Q: What is the target, and where does the binder sit?

A: The target is a protein containing a transcriptional coactivator p15 (PC4) C-terminal domain. The site is a largely hydrophobic surface formed by its strands, a helix and its C-terminal tail.

Q: Here is the target sequence: MAGKEFSYEIVKQVAVLSKSPKGWTKEVNVISWNGGTPKYDIRDWTPDHSKMGKGVTLSVEEAVHLLKALQEENLL

And here is the starting design, a 75-residue minibinder: SPENWTDRDQRIAAALAIVIAAAVDNGMPLKDARRMGMEIVKKMKPERRSVGEEIVDQTISRLAKNQGLEAELNQ

Here is the predicted structure of the unmutated complex.
């Protein structure tokens, strides 16, 4: 039964990428989703971290591939 | 200017931050992780290097704070 509530825990704060005029931040964190293995996450947050916005989860391997791809396309 | 960071710039910076954090988690000394990050920044276009340097320094500072090593980054 998928009746359990969604949960998350920010295990480690890694970086703040930007802050909007309204105080939302775009952050890199390590997050445990529903008690699972912690993963790197890039996401918008409200100033009090009470709500999460849009984001994406990246593995270390995916982040390395992204950097390499951008270097190969001379976009860096 | 830093105020003109695109979503792409932010995603590149995020990938760099994750790579640095993972290296430190795997035992790389903070000084070496900072050097590695700055080597990547040197390959960036000149107009983006200040963004890259800022993310490297910010990430190292946060990781050092978690380890109680922030003072050693002033050398």
């Amino acid at each position: 039964m998928a009746g359990k509530e969604f949960s998350y825990e920010i295990v480690k704060q890694v970086a703040v990428l930007s802050k909007s005029p309204k105080g939302w931040t775009k952050e890199v964190n390590v997050i445990s989703w529903n008690g699972g293995t912690p993963k790197y996450d890039i996401r918008d947050w409200t100033p009090d971290h009470s709500k999460m916005g849009k984001g994406v989860t990246l593995s270390v391997e995916e982040a390395v591939h992204l950097l390499k791809a951008l270097q190969e396309e001379n976009l860096l | 200017s830093p105020e003109n960071w695109t979503d792409r710039d932010q995603r590149i910076a995020a990938a760099l931050a994750i790579v640095i954090a993972a290296a430190v988690d795997n035992g790389m000394p903070l000084k070496d992780a900072r050097r590695m990050g700055m080597e990547i920044v040197k390959k960036m276009k000149p107009e983006r290097r200040s963004v890259g340097e800022e993310i490297v320094d910010q990430t190292i500072s946060r990781l050092a704070k978690n380890q109680g090593l922030e003072a050693e980054l002033n050398q």

How should I read the results?

A: All structures and outcomes come from a prediction model, so real binding may differ.

Q: What does A14K do in the binder's first helix?

A: Predicted affinity falls. A14 rests against target L17 and I42, whereas the lysine design cannot be placed reliably. A long, charged side chain probably suits that nonpolar spot poorly.

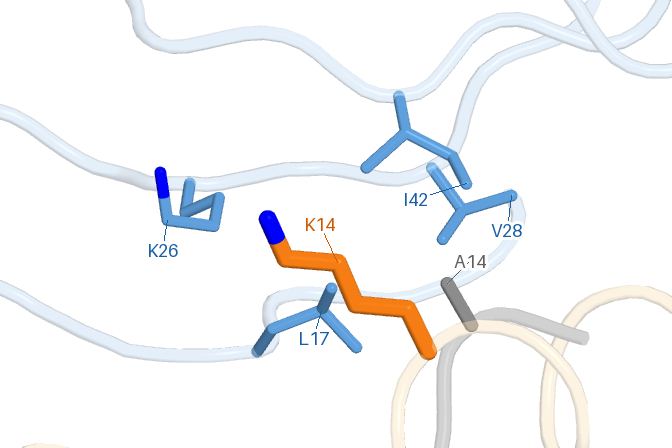
A14K overlaid on the earlier pose near target L17, K26, V28 and I42, with the old side chain gray, the new orange and target residues blue. The close-ups each come from a single predicted structure, whose polar contacts are dashed; only those that persist from model to model count as bonds in the text.

Q: What about A17I in helix 1, with R48T and R62W in helix 3?

A: This design underperforms in silico. Originally, A17 grazes target V14 and A15, R62 packs against both, and R48 hydrogen-bonds to the target's L75 backbone. The new pose is uncertain, and no single change can be blamed.

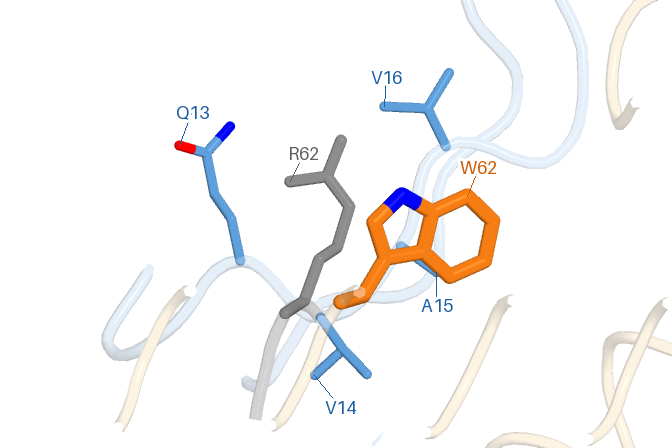
R62W beside target Q13, V14, A15 and V16.

Q: And R11L in helix 1?

A: Predicted affinity rises sharply, making this the running best. Arginine only brushes target L66, and leucine lightly touches both L66 and L70. Such slight contacts hardly explain the gain, though removing a charge beside the target's leucines may help.

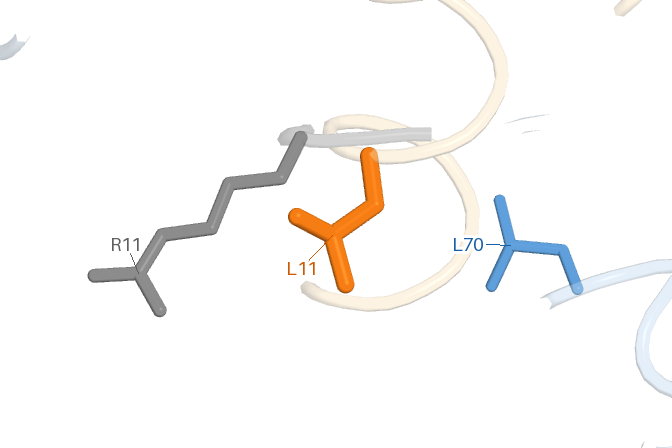
R11L near target L70.

Q: With L11 kept, how does V19I fare in the same helix?

A: It gives a better predicted binder and is carried forward. Both side chains meet A63, V64 and L67 on the target helix, so isoleucine's extra carbon may fill the same patch more snugly.

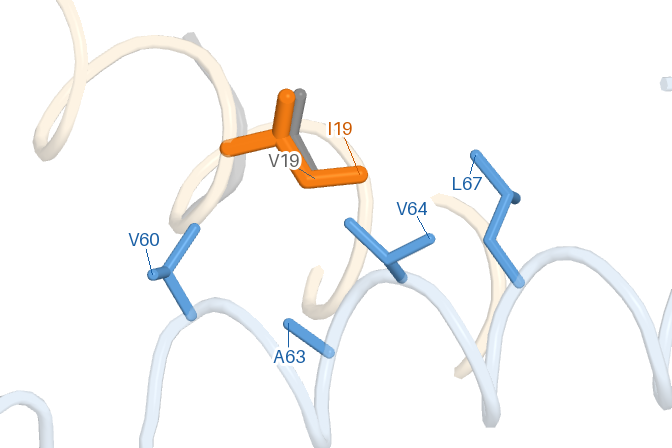
V19I with target V60, A63, V64 and L67.

Q: What happens with A13Q, also in helix 1?

A: Predicted affinity is far lower than for the running best. Either residue only skims target L17. Binder Q10 shifts from L17 toward target S18 and K26, but the contacts offer no clear reason for so large a drop.

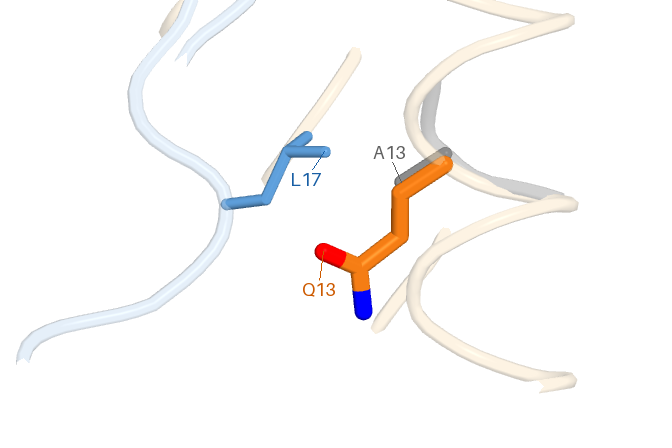
A13Q next to target L17.

Q: How about W5I, in the binder's opening loop?

A: The predicted effect is negative. Tryptophan lies against target L17, while isoleucine finds no lasting contact, and binder Q10 also leaves L17. The large ring may be needed to reach that strand.

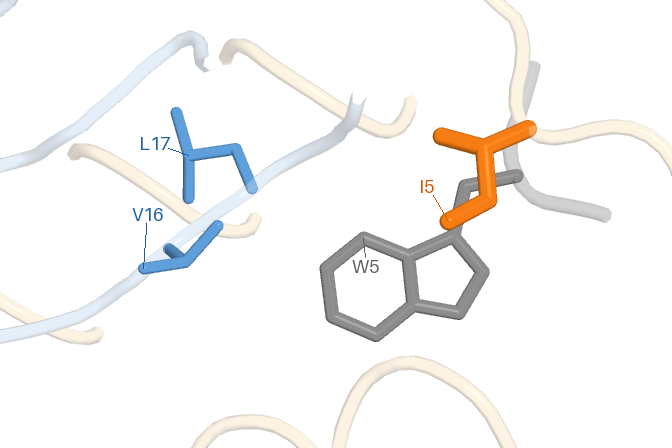
W5I near target V16 and L17.

Q: Suppose W5Y, Q10M and K45M come together?

A: That design is a poorer predicted binder. Tyrosine loses tryptophan's contact with target L17, while M10 keeps its own and adds target S18. In the loop before helix 3, M45 gives up a faint touch on target N74. The loss at position 5 echoes W5I, but the effects cannot be separated.

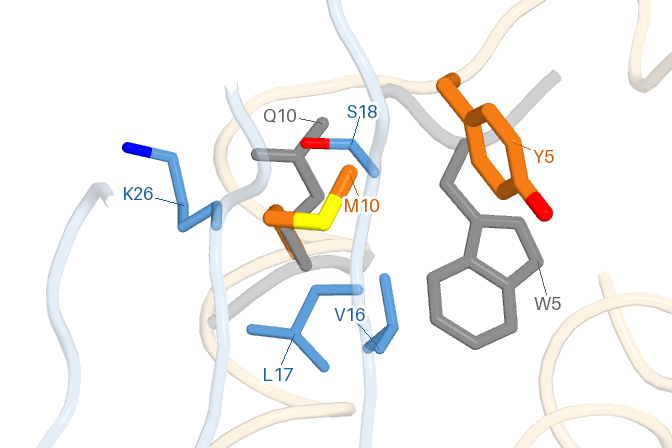
Q10M and W5Y with target V16, L17, S18 and K26.

Q: What of A14L, with L63V and N66R in helix 3?

A: Predicted affinity falls steeply. Beforehand, A14 sits against target L17 and I42, L63 grazes target K12, and N66 grazes K12 and Q13. Afterward, no dependable pose emerges. Crowding at position 14 is plausible, though unproven here.

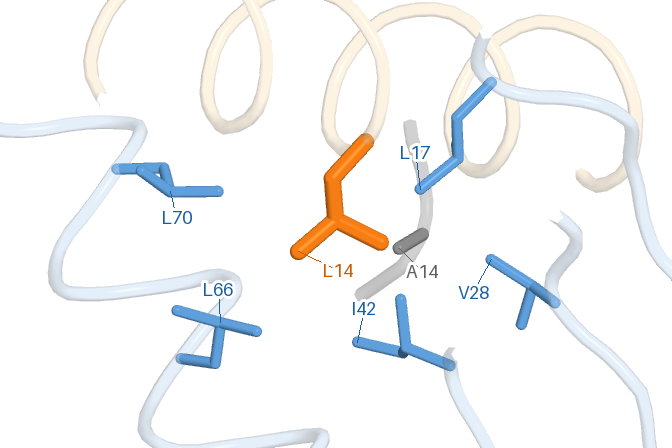
A14L among target L17, V28, I42, L66 and L70.

Q: And N66Q alone?

A: Predicted affinity is about the same, so the running best stands. The longer glutamine packs against target K12, which asparagine only brushes, but this contact seems to add little.

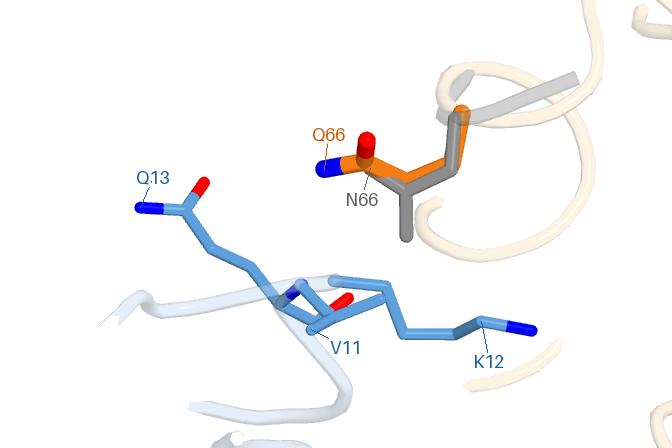
N66Q beside target V11, K12 and Q13.

Q: What does A13L do?

A: The predicted effect is neutral, and alanine stays. Leucine likewise just skims target L17. Binder W5, Q10 and A14 lose that residue, perhaps offset by new contacts with target K26, V60 and L76. Size alone therefore seems not to explain A13Q.

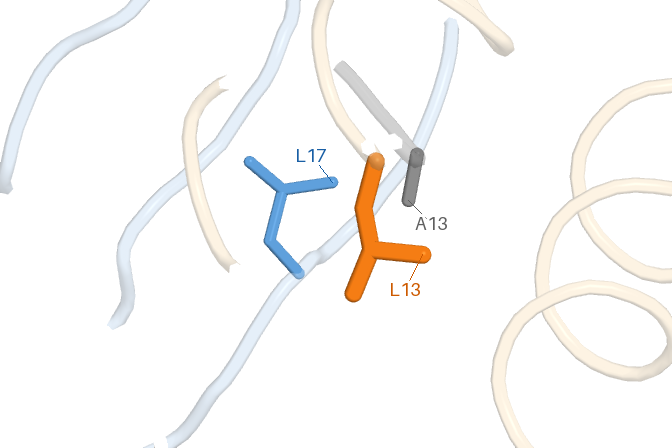
A13L next to target L17.

Q: How do R8L and I19T in helix 1 fare with the loop change M44F?

A: Together they underperform in silico. Position 8 trades packing and a backbone hydrogen bond at target L70 for contact with L75. F44 settles on target L76, where methionine only brushes L67, Q71 and L75. Meanwhile, T19 loses isoleucine's close fit against target A63, V64 and L67, so a smaller, polar residue there may be the cost.

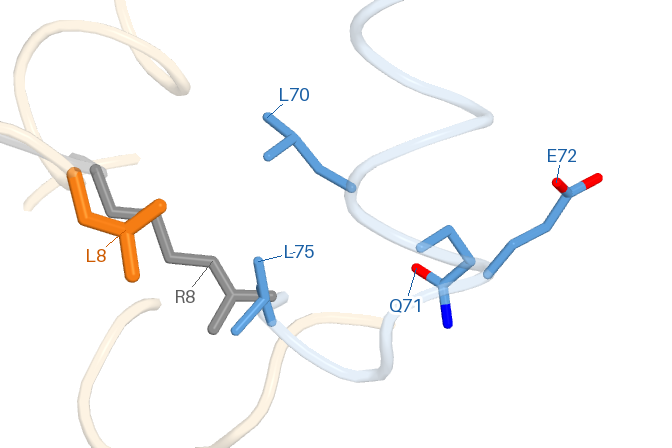
R8L with target L70, Q71, E72 and L75.

Q: What about A22V, further along helix 1?

A: It makes a much poorer predicted binder. Valine keeps alanine's contacts with target Y40 and V60, and its backbone gains a hydrogen bond to Y40. However, binder I12, A14 and I19 lose target L70, I42 and A63, respectively. The added bulk may nudge the helix out of place.

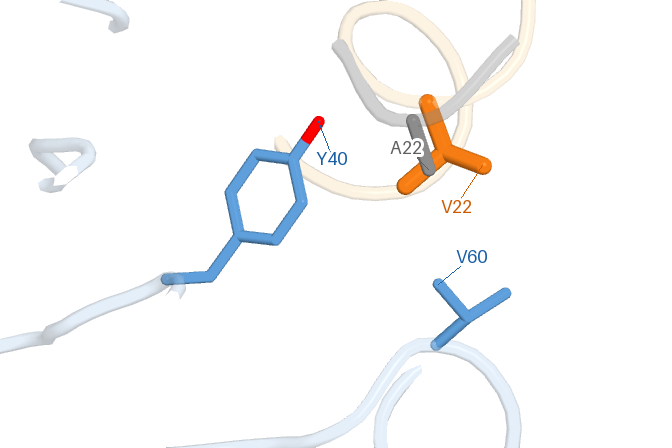
A22V beside target Y40 and V60.

Q: And A14T?

A: The predicted effect is strongly negative. Threonine keeps target I42 but exchanges L17 for L66. Binder I18 loses target I42, and binder D25 loses its hydrogen bond to target Y40. Even a modest, polar branch appears to disturb this snug site.

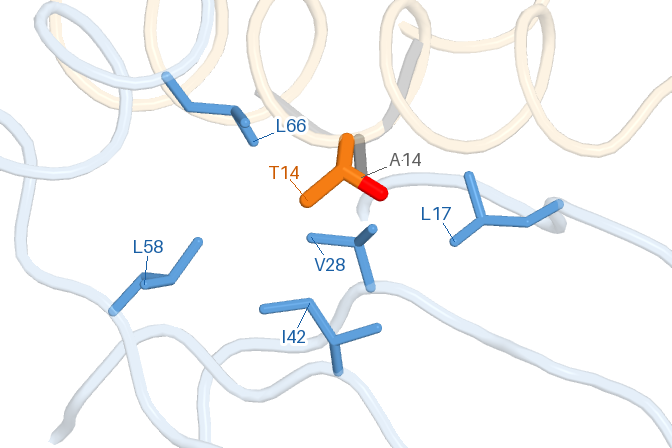
A14T among target L17, V28, I42, L58 and L66.

Q: What if R8L and M44F come with R48K?

A: This design outperforms the running best in silico and replaces it. L8 gives up arginine's hydrogen bond but lies against target L70 and L75. F44 and K48 both engage target L76, replacing glancing contacts, which suggests better coverage of the nonpolar tail. The earlier L8 and F44 design differs at both 19 and 48, so no single change earns the credit.

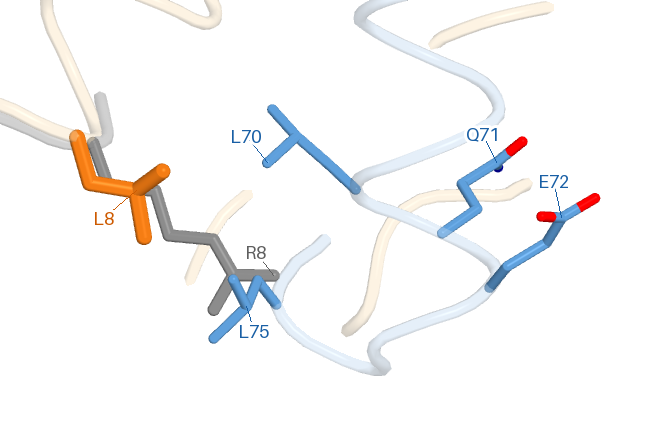
R8L near target L70, Q71, E72 and L75.

Q: On that background, what does A14L do alone?

A: Predicted affinity is lower. Leucine keeps target I42 and reaches L58 and L66, but leaves L17. Binder L8, L11 and A15 each lose a contact with the target helix. Since leucine is nonpolar too, size is the likely problem.

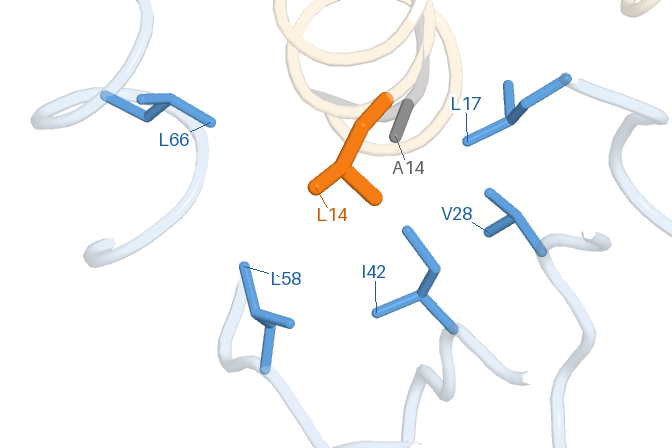
A14L with target L17, V28, I42, L58 and L66.

Q: How does N66Q behave in this running best?

A: Predicted affinity is essentially unchanged, and N66 stays. A hydrogen bond to the target's Q13 backbone gives way to packing against K12, while binder R62 loses target A15, apparently an even trade.

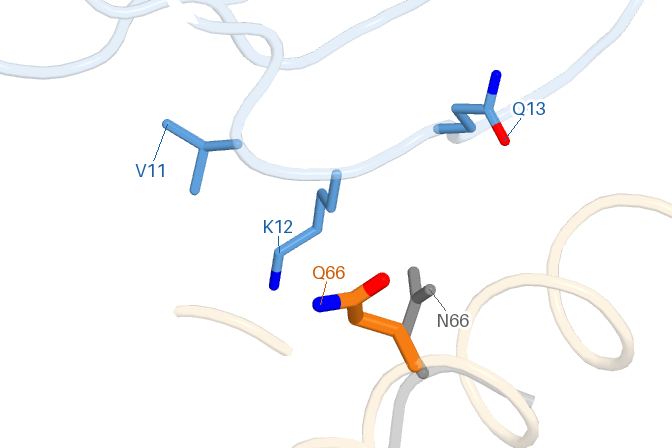
N66Q near target V11, K12 and Q13.

Q: And A13I?

A: The design underperforms by a wide margin in silico. Isoleucine meets target L17 more fully than alanine does, but binder L11, K48 and Q58 lose target L66, L76 and A15, respectively. As leucine is tolerated in an earlier background, branching near the helix backbone may be the difficulty.

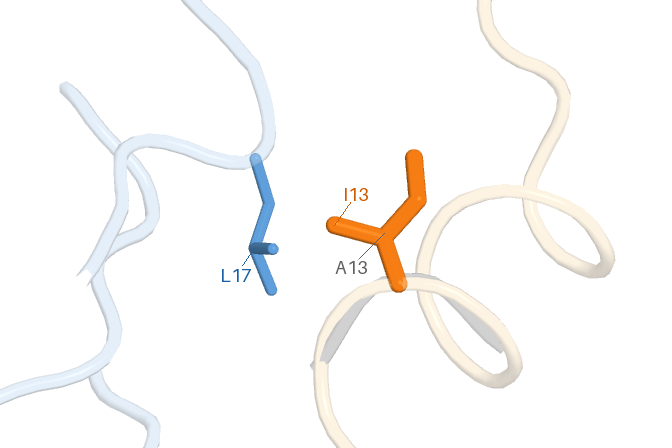
A13I next to target L17.

Q: Which design is best overall?

A: The one carrying R8L, R11L, V19I, M44F and R48K is a far better predicted binder than the start, with a confidently modelled interface. Its sequence is: SPENWTDLDQLIAAALAIIIAAAVDNGMPLKDARRMGMEIVKKFKPEKRSVGEEIVDQTISRLAKNQGLEAELNQ

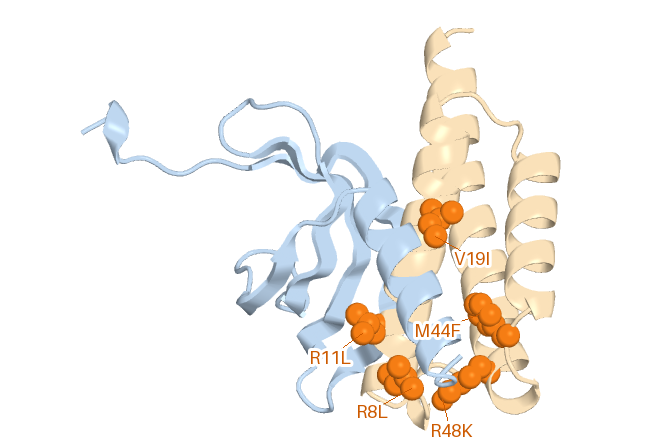
The whole final complex, with the target pale blue, the binder pale orange and side chains that differ from the start as orange spheres.

Q: So what does this target want from a binder?

A: The predictions favor a closely fitting, nonpolar face on helix 1. Leucine at 11, beside target L66, brings the standout gain, and isoleucine at 19 suits target A63, V64 and L67. Binder I18, never varied, spans target V28, Y40, I42, L58 and A63. Among these larger residues, alanine is favored at 14 and 22.

Around that core, they favor tryptophan at 5 against target L17, and L8, F44 and K48 as a group around target L70, L75 and L76. Binder D25 forms a salt bridge with target K12 and a hydrogen bond to Y40, while binder Q58 and R62 lie along target V14 to V16, though none of these three is changed on its own.

Q: And what should a design avoid?

A: The predictions disfavor larger residues at 14, valine at 22, glutamine or isoleucine at 13, a smaller residue at 5, and possibly threonine at 19. They also favor judging the whole interface, since a new local contact often comes with losses elsewhere.